# Nanobody variants against the bacterial UPF0250 protein EV695_4011

The starting design is a 117-residue nanobody modelled on the bacterial UPF0250 protein EV695_4011.

Target sequence: MTVQDEETLIEFPCEFPVKVMGAAIPEFHSAVDKIVKTHDPEYNPDQTKQNTSKTGKYVSLTLTIHAKDKPQLDALYQDLTNHELVVWAL

Starting design: QLQLVESGGGLVQAGGSMRLSCAASGFSSNDPMGWHRQAPGKQRELVAKISPGSTLYDDSVKGRFTISRDNTKNTVYLQMNSLKVEDTAVYYCAAQAMLRYLASLYWGQGTQVTVSS

Predicted structure:
Amino acid sequence: MTVQDEETLIEFPCEFPVKVMGAAIPEFHSAVDKIVKTHDPEYNPDQTKQNTSKTGKYVSLTLTIHAKDKPQLDALYQDLTNHELVVWAL
Amino acid sequence: QLQLVESGGGLVQAGGSMRLSCAASGFSSNDPMGWHRQAPGKQRELVAKISPGSTLYDDSVKGRFTISRDNTKNTVYLQMNSLKVEDTAVYYCAAQAMLRYLASLYWGQGTQVTVSS
């Protein structure tokens, strides 16, 4: 029996941080933007922060999503993680 | 309860082959999974990732390593061929539960792979 009996509850609507990691190439950034705009028409890319790995091979983008409900977030995560340029969407 | 258990690591001579397995409990077949490795004194690095319809490999292992998934057993494999001494590391299985309120990676305990010359 697990002692984890509570989940973190998200109250919608909210601004929700999503971290997407992938190859450090321009196509990665544009792919992420297209996917995000499909799910969040209010998406503001100016709020997106970028960090590059020590080796320069990988980059992470921290997105600010205007999340309206859980199905929207779930669909966004699924589209991101299924993309061939995305390693993880957190 | 979500759990990842790696197996298959050990000692192998350079040029040899080894297959790692990762049994995933509580994850769905749609959850992306993968392998990372950490050599002594280095950061944990991506090796390979698998998700529905796509795979991704780090350039250092492309052509030598193959990631695969058996959805009926919810198990992910890493077939490692043409092993080199620089492949020596602790290999960690990783997975993401896509329907999580806290979108984070889950990690196994790791399995040691040692490649001797």

Every structure and binding effect described here is computed rather than measured. Numbering is sequential along each chain, not an antibody scheme. Target residues are marked as such, and all others are the binder's.

Pro32 in CDR1 and Ala94, Gln96 and Leu105 in CDR3 surround target Trp88, a strand residue that also hydrogen-bonds to framework His36. CDR3 extends over target Leu90 and Tyr77, with Tyr101 reaching target Thr8, Ile10 and Lys70. In CDR2, Lys49 bonds to the backbone of target Thr81 and Val86, and Asp58 forms a salt bridge with target Lys57.

Each design is made from the running best, initially this one.

## S54V and Q96D

Problem: Are S54V and Q96D predicted to weaken the interaction?

Solution: Yes, the predicted interaction is far weaker. Before the edits, CDR2's Ser54 touches target Glu84, while Gln96 lies against target Trp88 and Leu90 and bonds to the backbone of target Ala89. The variant cannot be placed reliably. A short, charged aspartate may suit those nonpolar neighbours poorly, but neither edit is tested alone.

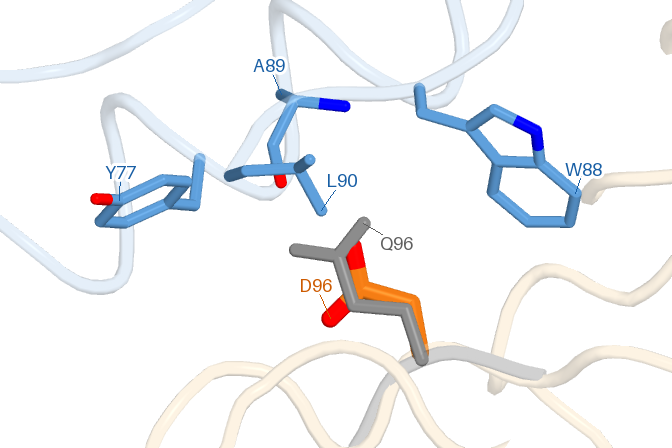
Q96D laid onto the earlier pose, with the old side chain gray, the new one orange, and target Tyr77, Trp88, Ala89 and Leu90 blue. In every panel, a dashed line is a polar contact in that particular model; the text goes by what most predictions agree on, which may be fewer bonds.

## G53K

Problem: Going by the predictions, should G53K be avoided?

Solution: No, it boosts predicted binding. Gly53 in CDR2 has no steady partner, whereas lysine rests against target Asn82, a helix residue, and bonds to it through its own backbone. Ser51 also gains a bond to that asparagine, though Tyr101 leaves target Thr8. Firmer anchoring on the helix probably explains the gain, and G53K joins the running best.

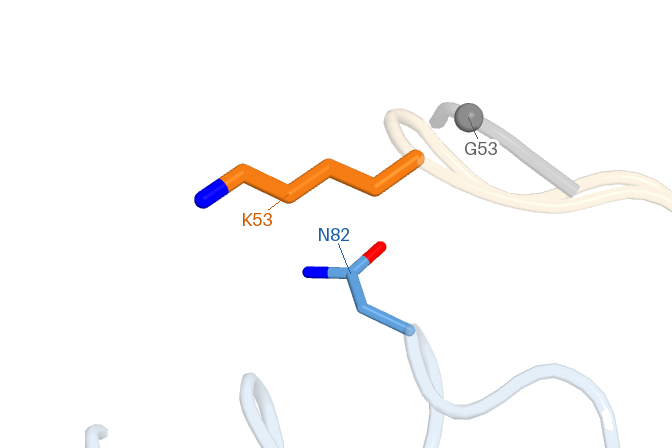
G53K beside target Asn82.

## P52G

Problem: Label P52G as gain, loss or neutral for predicted binding.

Solution: A predicted loss. Both proline and glycine only graze target Asn82, but Lys53 now loses its hold on that residue and Ser54 leaves target Glu84. The rigid proline probably shapes CDR2 for its neighbours in a way flexible glycine cannot.

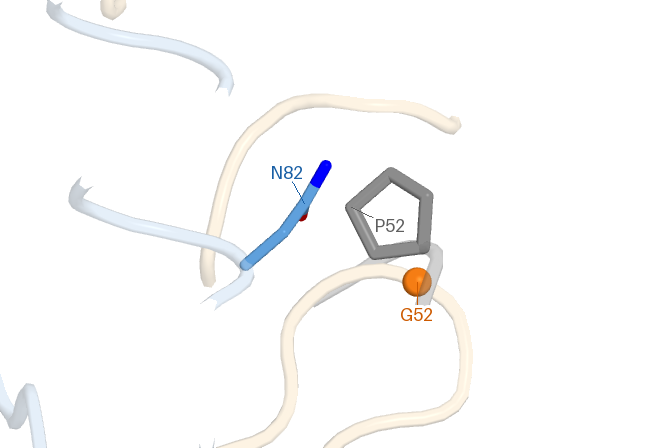
P52G near target Asn82.

## P32A and Q96T

Problem: Do P32A and Q96T make the modelled association less stable?

Solution: No, the modelled association becomes more stable. Ala32 keeps target Trp88 but gives up target Thr81. Thr96 lies against target Trp88 and Leu90, without glutamine's bond to target Ala89. New hydrogen bonds join the Asn30 backbone to target Gln78 and Lys49 to the backbone of target His83. Smaller side chains may let the loops settle, though neither edit can be credited alone. Both carry forward.

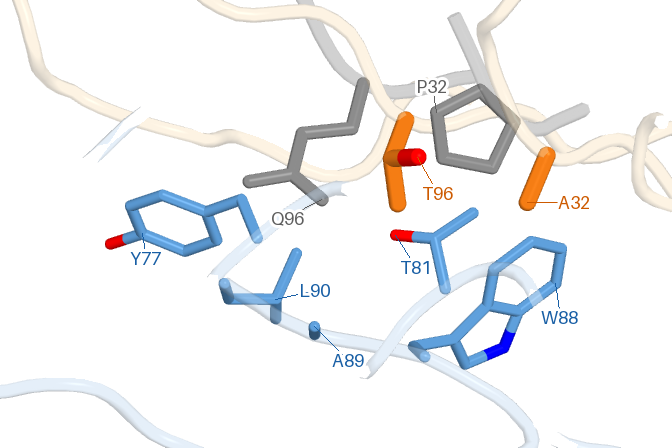
Q96T and P32A with target Tyr77, Thr81, Trp88, Ala89 and Leu90.

## A94N and Y101L

Problem: Do A94N and Y101L weaken the computed interaction?

Solution: Yes, the computed interaction weakens. Asn94 loses alanine's contact with target Trp88, and Ala32 and Thr96 come away from that ring too. Leu101 keeps target Ile10, Phe12 and Lys70 but misses target Thr8. A polar amide may unsettle the cluster around the tryptophan, although losing the tyrosine could also matter.

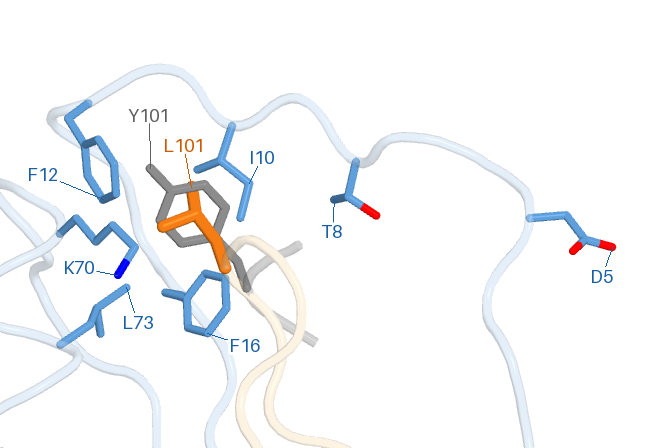
Y101L among target Thr8, Ile10, Phe12, Phe16 and Lys70.

## A32H and L105F

Problem: Do the predictions advise avoiding A32H with L105F?

Solution: Yes, predicted binding drops sharply. Ala32 and Leu105 both touch target Trp88 in the running best, and the variant finds no dependable placement. Two added rings may overcrowd this site.

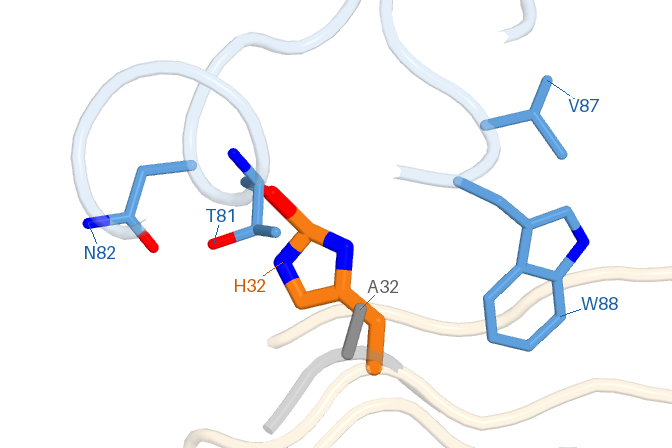
A32H with target Thr81, Asn82, Val87 and Trp88.

## R100Y and L105F

Problem: Is R100Y with L105F a predicted gain, loss or neutral change?

Solution: A loss in predicted binding. In CDR3, Arg100 rests against target Thr8, while tyrosine only brushes target Gln4 and Ile10. Phe105 keeps leucine's partners, target Trp88 and Leu90. Removing a positive charge near the target's acidic N-terminal stretch may hurt, but the contacts do not settle the cause.

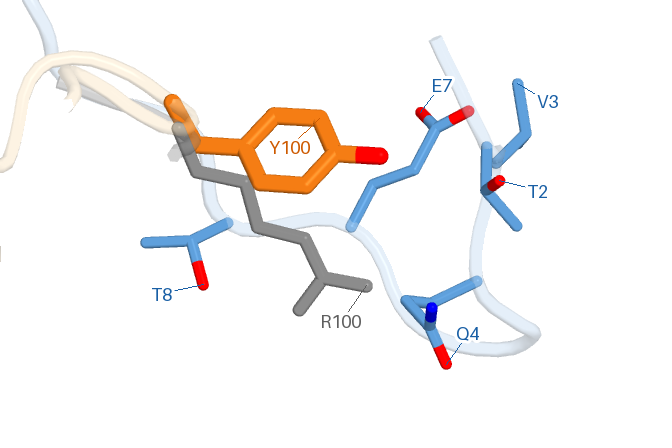
R100Y near target Gln4, Glu7 and Thr8.

## A94I and L105W

Problem: Are A94I and L105W expected to make the association less stable?

Solution: Yes, it is predicted to be far less stable. Both positions still touch target Trp88, and Trp105 keeps target Leu90 while adding target Met21. However, Asn30 loses target Gln78 and Lys49 loses its bond to target His83. The added bulk may shift the binder enough to break hydrogen bonds elsewhere.

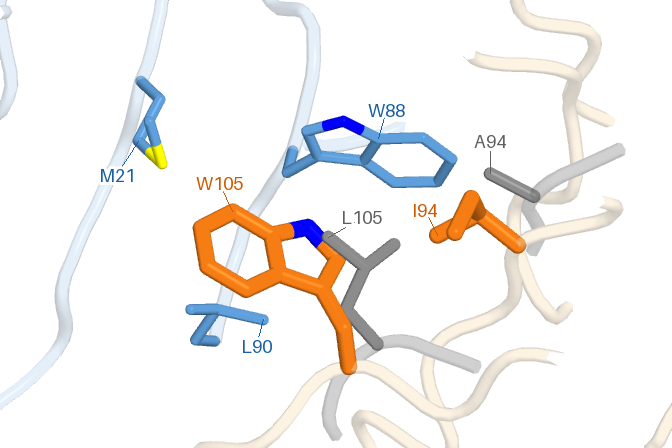
L105W and A94I with target Met21, Trp88 and Leu90.

## T96Q and L102Y

Problem: Do T96Q and L102Y weaken the modelled interaction?

Solution: No, the modelled interaction tightens. Where threonine offers only packing, the restored Gln96 bonds to target Thr81 and the backbone of target Ala89. Further along CDR3, Leu102 has no steady partner, but tyrosine lies against target Phe16 and Pro17, whose rings suit an aromatic neighbour. Either edit or both may be responsible, and both enter the running best.

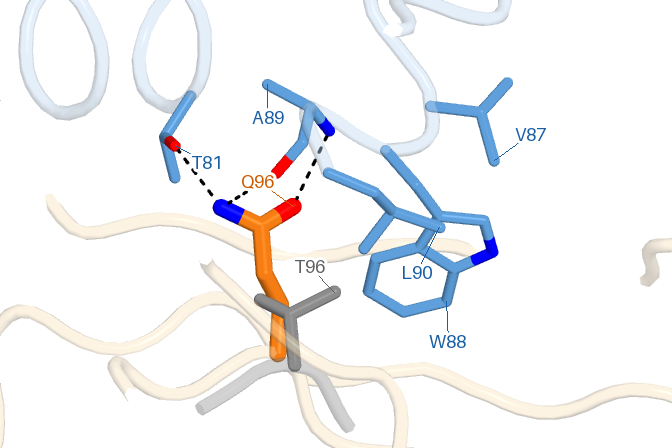
T96Q with target Thr81, Trp88, Ala89 and Leu90.

## K53Y and S54R

Problem: Should K53Y with S54R be avoided, judging by predicted binding?

Solution: Yes, predicted binding falls steeply. In the running best, Lys53 touches target Asn82, while Ser54 bonds to that residue's backbone and touches target Glu84. The variant's position is uncertain. Arginine might seem a match for the glutamate, but the two large side chains may not fit.

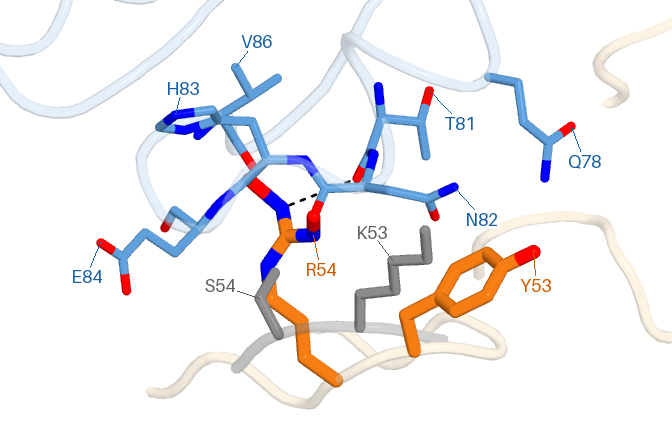
S54R and K53Y near target Asn82, His83 and Glu84.

## G34E and Q96L

Problem: Label G34E with Q96L as gain, loss or neutral for computed binding.

Solution: A large computed loss, with no trustworthy arrangement of the complex. Gly34 in CDR1 skims target Trp88, so glutamate probably forces bulk and charge against the ring. Leucine at 96 also lacks the amide that glutamine offers to target Thr81 and Ala89. Both edits could contribute.

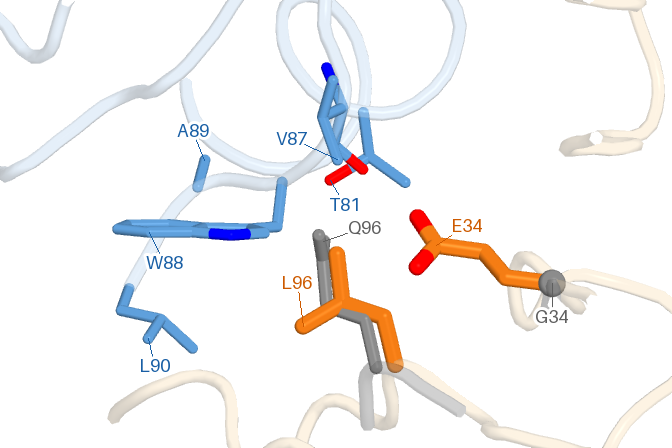
Q96L and G34E with target Thr81, Trp88 and Ala89.

## A103H

Problem: Does A103H make the predicted association less stable?

Solution: Yes, predicted stability declines. Ala103 in CDR3 sits against target Tyr77 and Leu90. Histidine keeps the leucine but trades the tyrosine for target Phe16 and Pro17, bonding to the proline's backbone. Meanwhile, Asn30 and Lys49 lose their bonds to target Gln78 and His83, respectively. The ring seems to gain its partners by displacing the binder.

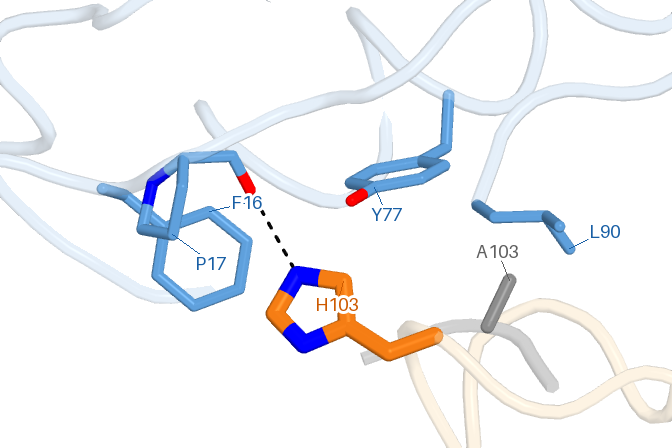
A103H with target Phe16, Pro17, Tyr77 and Leu90, the old binder laid onto the new pose.

## A32D and A103I

Problem: Are A32D and A103I expected to weaken the interaction?

Solution: Yes, the predicted interaction weakens greatly. Ala32 meets target Trp88 and Ala103 meets target Tyr77 and Leu90, but their replacements yield no convincing complex. Charge beside the tryptophan and branched bulk at 103 are both plausible causes.

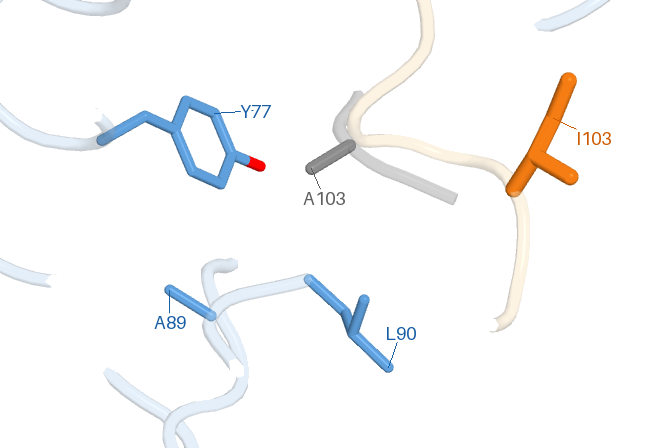
A103I laid onto the earlier pose, with target Tyr77, Ala89 and Leu90.

## T55N and Y102L

Problem: On the computed evidence, should T55N with Y102L be avoided?

Solution: Yes, computed binding drops heavily. Leu102 gives up tyrosine's contacts with target Phe16 and Pro17 and merely brushes target Leu90. In CDR2, Asn55 loses threonine's faint contact with target Glu84. His36 also stops hydrogen-bonding to target Trp88. Lost aromatic packing is a reasonable explanation, though the edits are not separated.

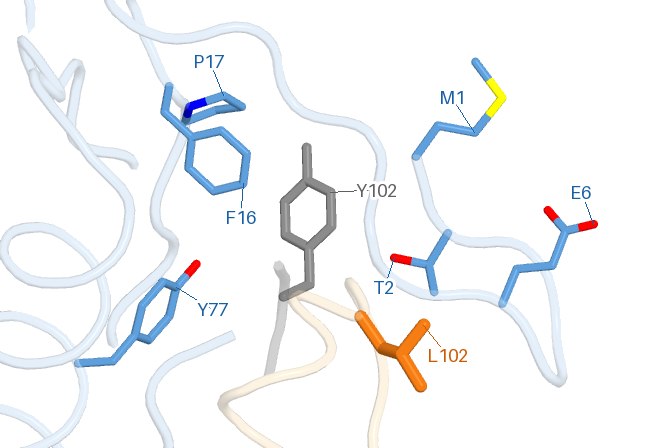
Y102L with target Phe16, Pro17 and Tyr77.

## Y101W and L105Y

Problem: Classify Y101W with L105Y as a predicted gain, loss or neutral change.

Solution: A large predicted loss. Tyr101 nestles among target Ile10, Phe12, Phe16 and Lys70, and Leu105 covers target Trp88 and Leu90. With both enlarged, the binder has no reliable placement, perhaps because these spaces are already well filled.

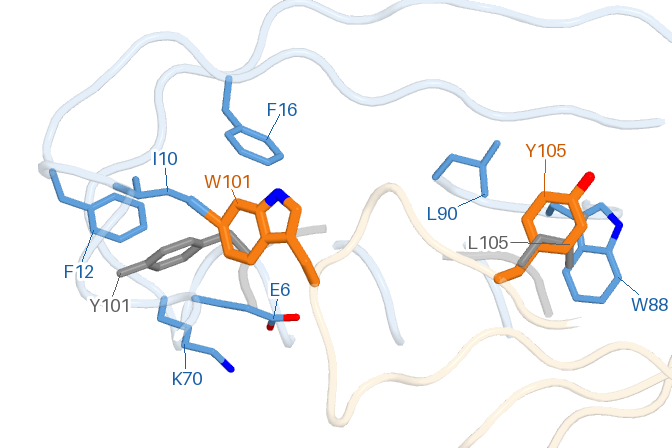
Y101W and L105Y with target Ile10, Phe12, Phe16, Lys70, Trp88 and Leu90.

## A32Y and Q96L

Problem: Do A32Y and Q96L destabilize the modelled association?

Solution: Yes, the modelled association becomes much less stable. Tyr32 touches target Thr81 in place of target Trp88. Leu96 loses glutamine's hydrogen bonds and scarcely reaches target Ala89 and Leu90. Both positions thus leave the tryptophan, suggesting that hydrophobic bulk cannot substitute for fit.

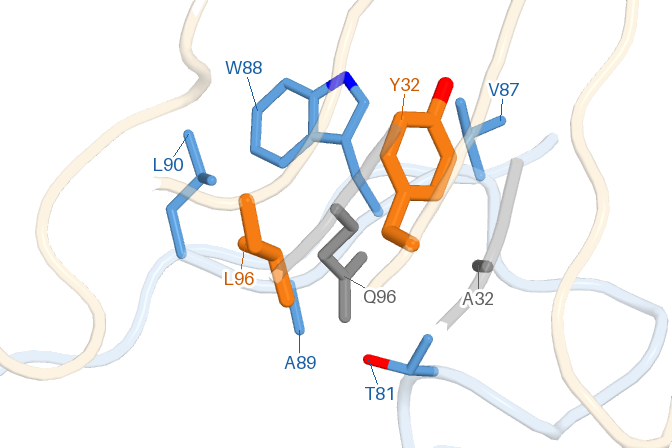
Q96L and A32Y with target Thr81, Trp88, Ala89 and Leu90.

## S54Q

Problem: Does S54Q weaken the predicted interaction?

Solution: Yes, the predicted weakening is large. Glutamine spreads over target Asn82, His83 and Glu84 but loses serine's bond to the asparagine's backbone. The bonds from Asn30 to target Gln78 and Lys49 to target His83 also disappear. This lone edit suggests that serine's short reach lets CDR2 sit close to the target.

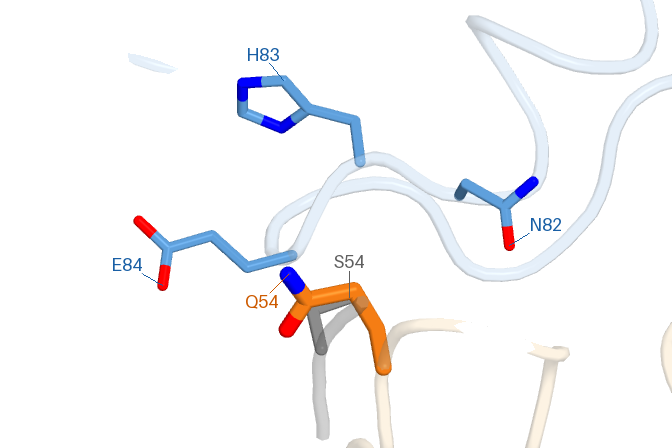
S54Q beside target Asn82, His83 and Glu84.

## A94Y and L105S

Problem: Is A94Y with L105S a pairing to avoid, according to the predictions?

Solution: Yes, expected binding is far lower. Ala94 and Leu105 both flank target Trp88, and without them no clear binding position emerges. Tyrosine may crowd the ring, while small, polar serine may leave it and target Leu90 exposed.

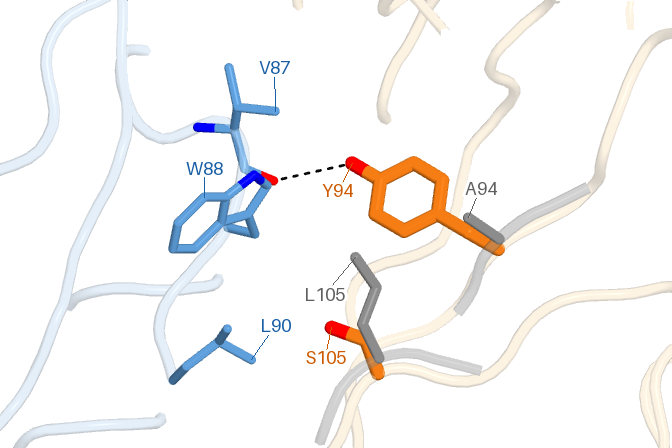
L105S and A94Y with target Val87, Trp88 and Leu90.

## S54F and T55S

Problem: Label S54F with T55S as gain, loss or neutral for modelled binding.

Solution: A large modelled loss. Phe54 touches target Asn82, His83 and Glu84 but lacks serine's hydrogen bond, and Ser55 has no steady partner. Asn30, Lys49 and Ser51 lose hydrogen bonds too. The resemblance to S54Q points to size at 54, although T55S may contribute.

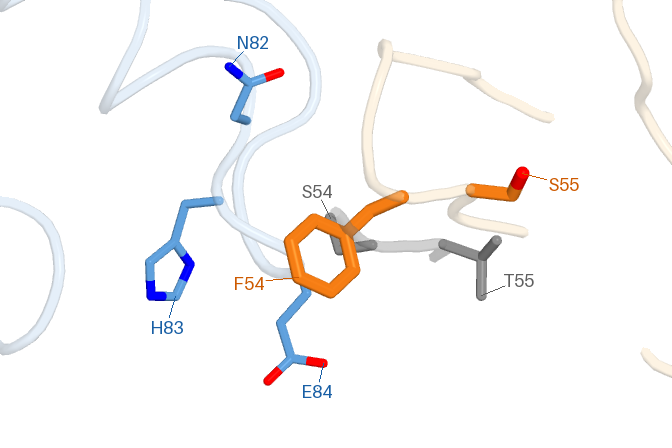
S54F and T55S beside target Asn82, His83 and Glu84.

## What this target wants from a binder

The best design overall carries P32A, G53K and L102Y, with Gln96 back in place, and is predicted to bind far better than the start.

Final design: QLQLVESGGGLVQAGGSMRLSCAASGFSSNDAMGWHRQAPGKQRELVAKISPKSTLYDDSVKGRFTISRDNTKNTVYLQMNSLKVEDTAVYYCAAQAMLRYYASLYWGQGTQVTVSS

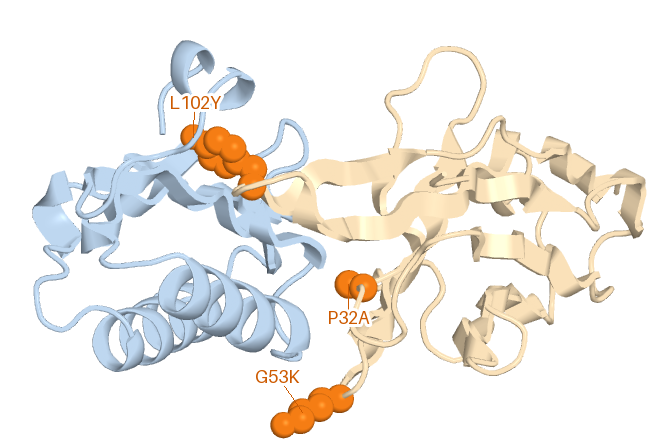
The final complex, with the target pale blue, the binder pale orange and side chains that differ from the start as orange spheres.

The predictions favor a close fit around target Trp88: small residues at 32, 34 and 94, leucine at 105, and hydrogen bonding from His36. Glutamine at 96 adds bonds to target Thr81 and Ala89, though threonine also appears in an improved design. These preferences are tentative, since the edits here come in pairs and His36 is never varied.

Along target Thr81 to Glu84, they favor rigid Pro52, lysine over glycine at 53, and short, hydrogen-bonding Ser54. The unedited Lys49 and Asp58 supply further polar anchors. In CDR3, they favor tyrosines at 101 and 102 against the patch of target Ile10, Phe12, Phe16 and Pro17, with small Ala103 against target Tyr77 and Leu90.

They disfavor bulk or negative charge around target Trp88, glycine at 52, and large side chains at 54 or 103. Several variants add local contacts yet lose predicted binding, so judge each new contact alongside what happens to the hydrogen bonds at target Gln78, Asn82 and His83.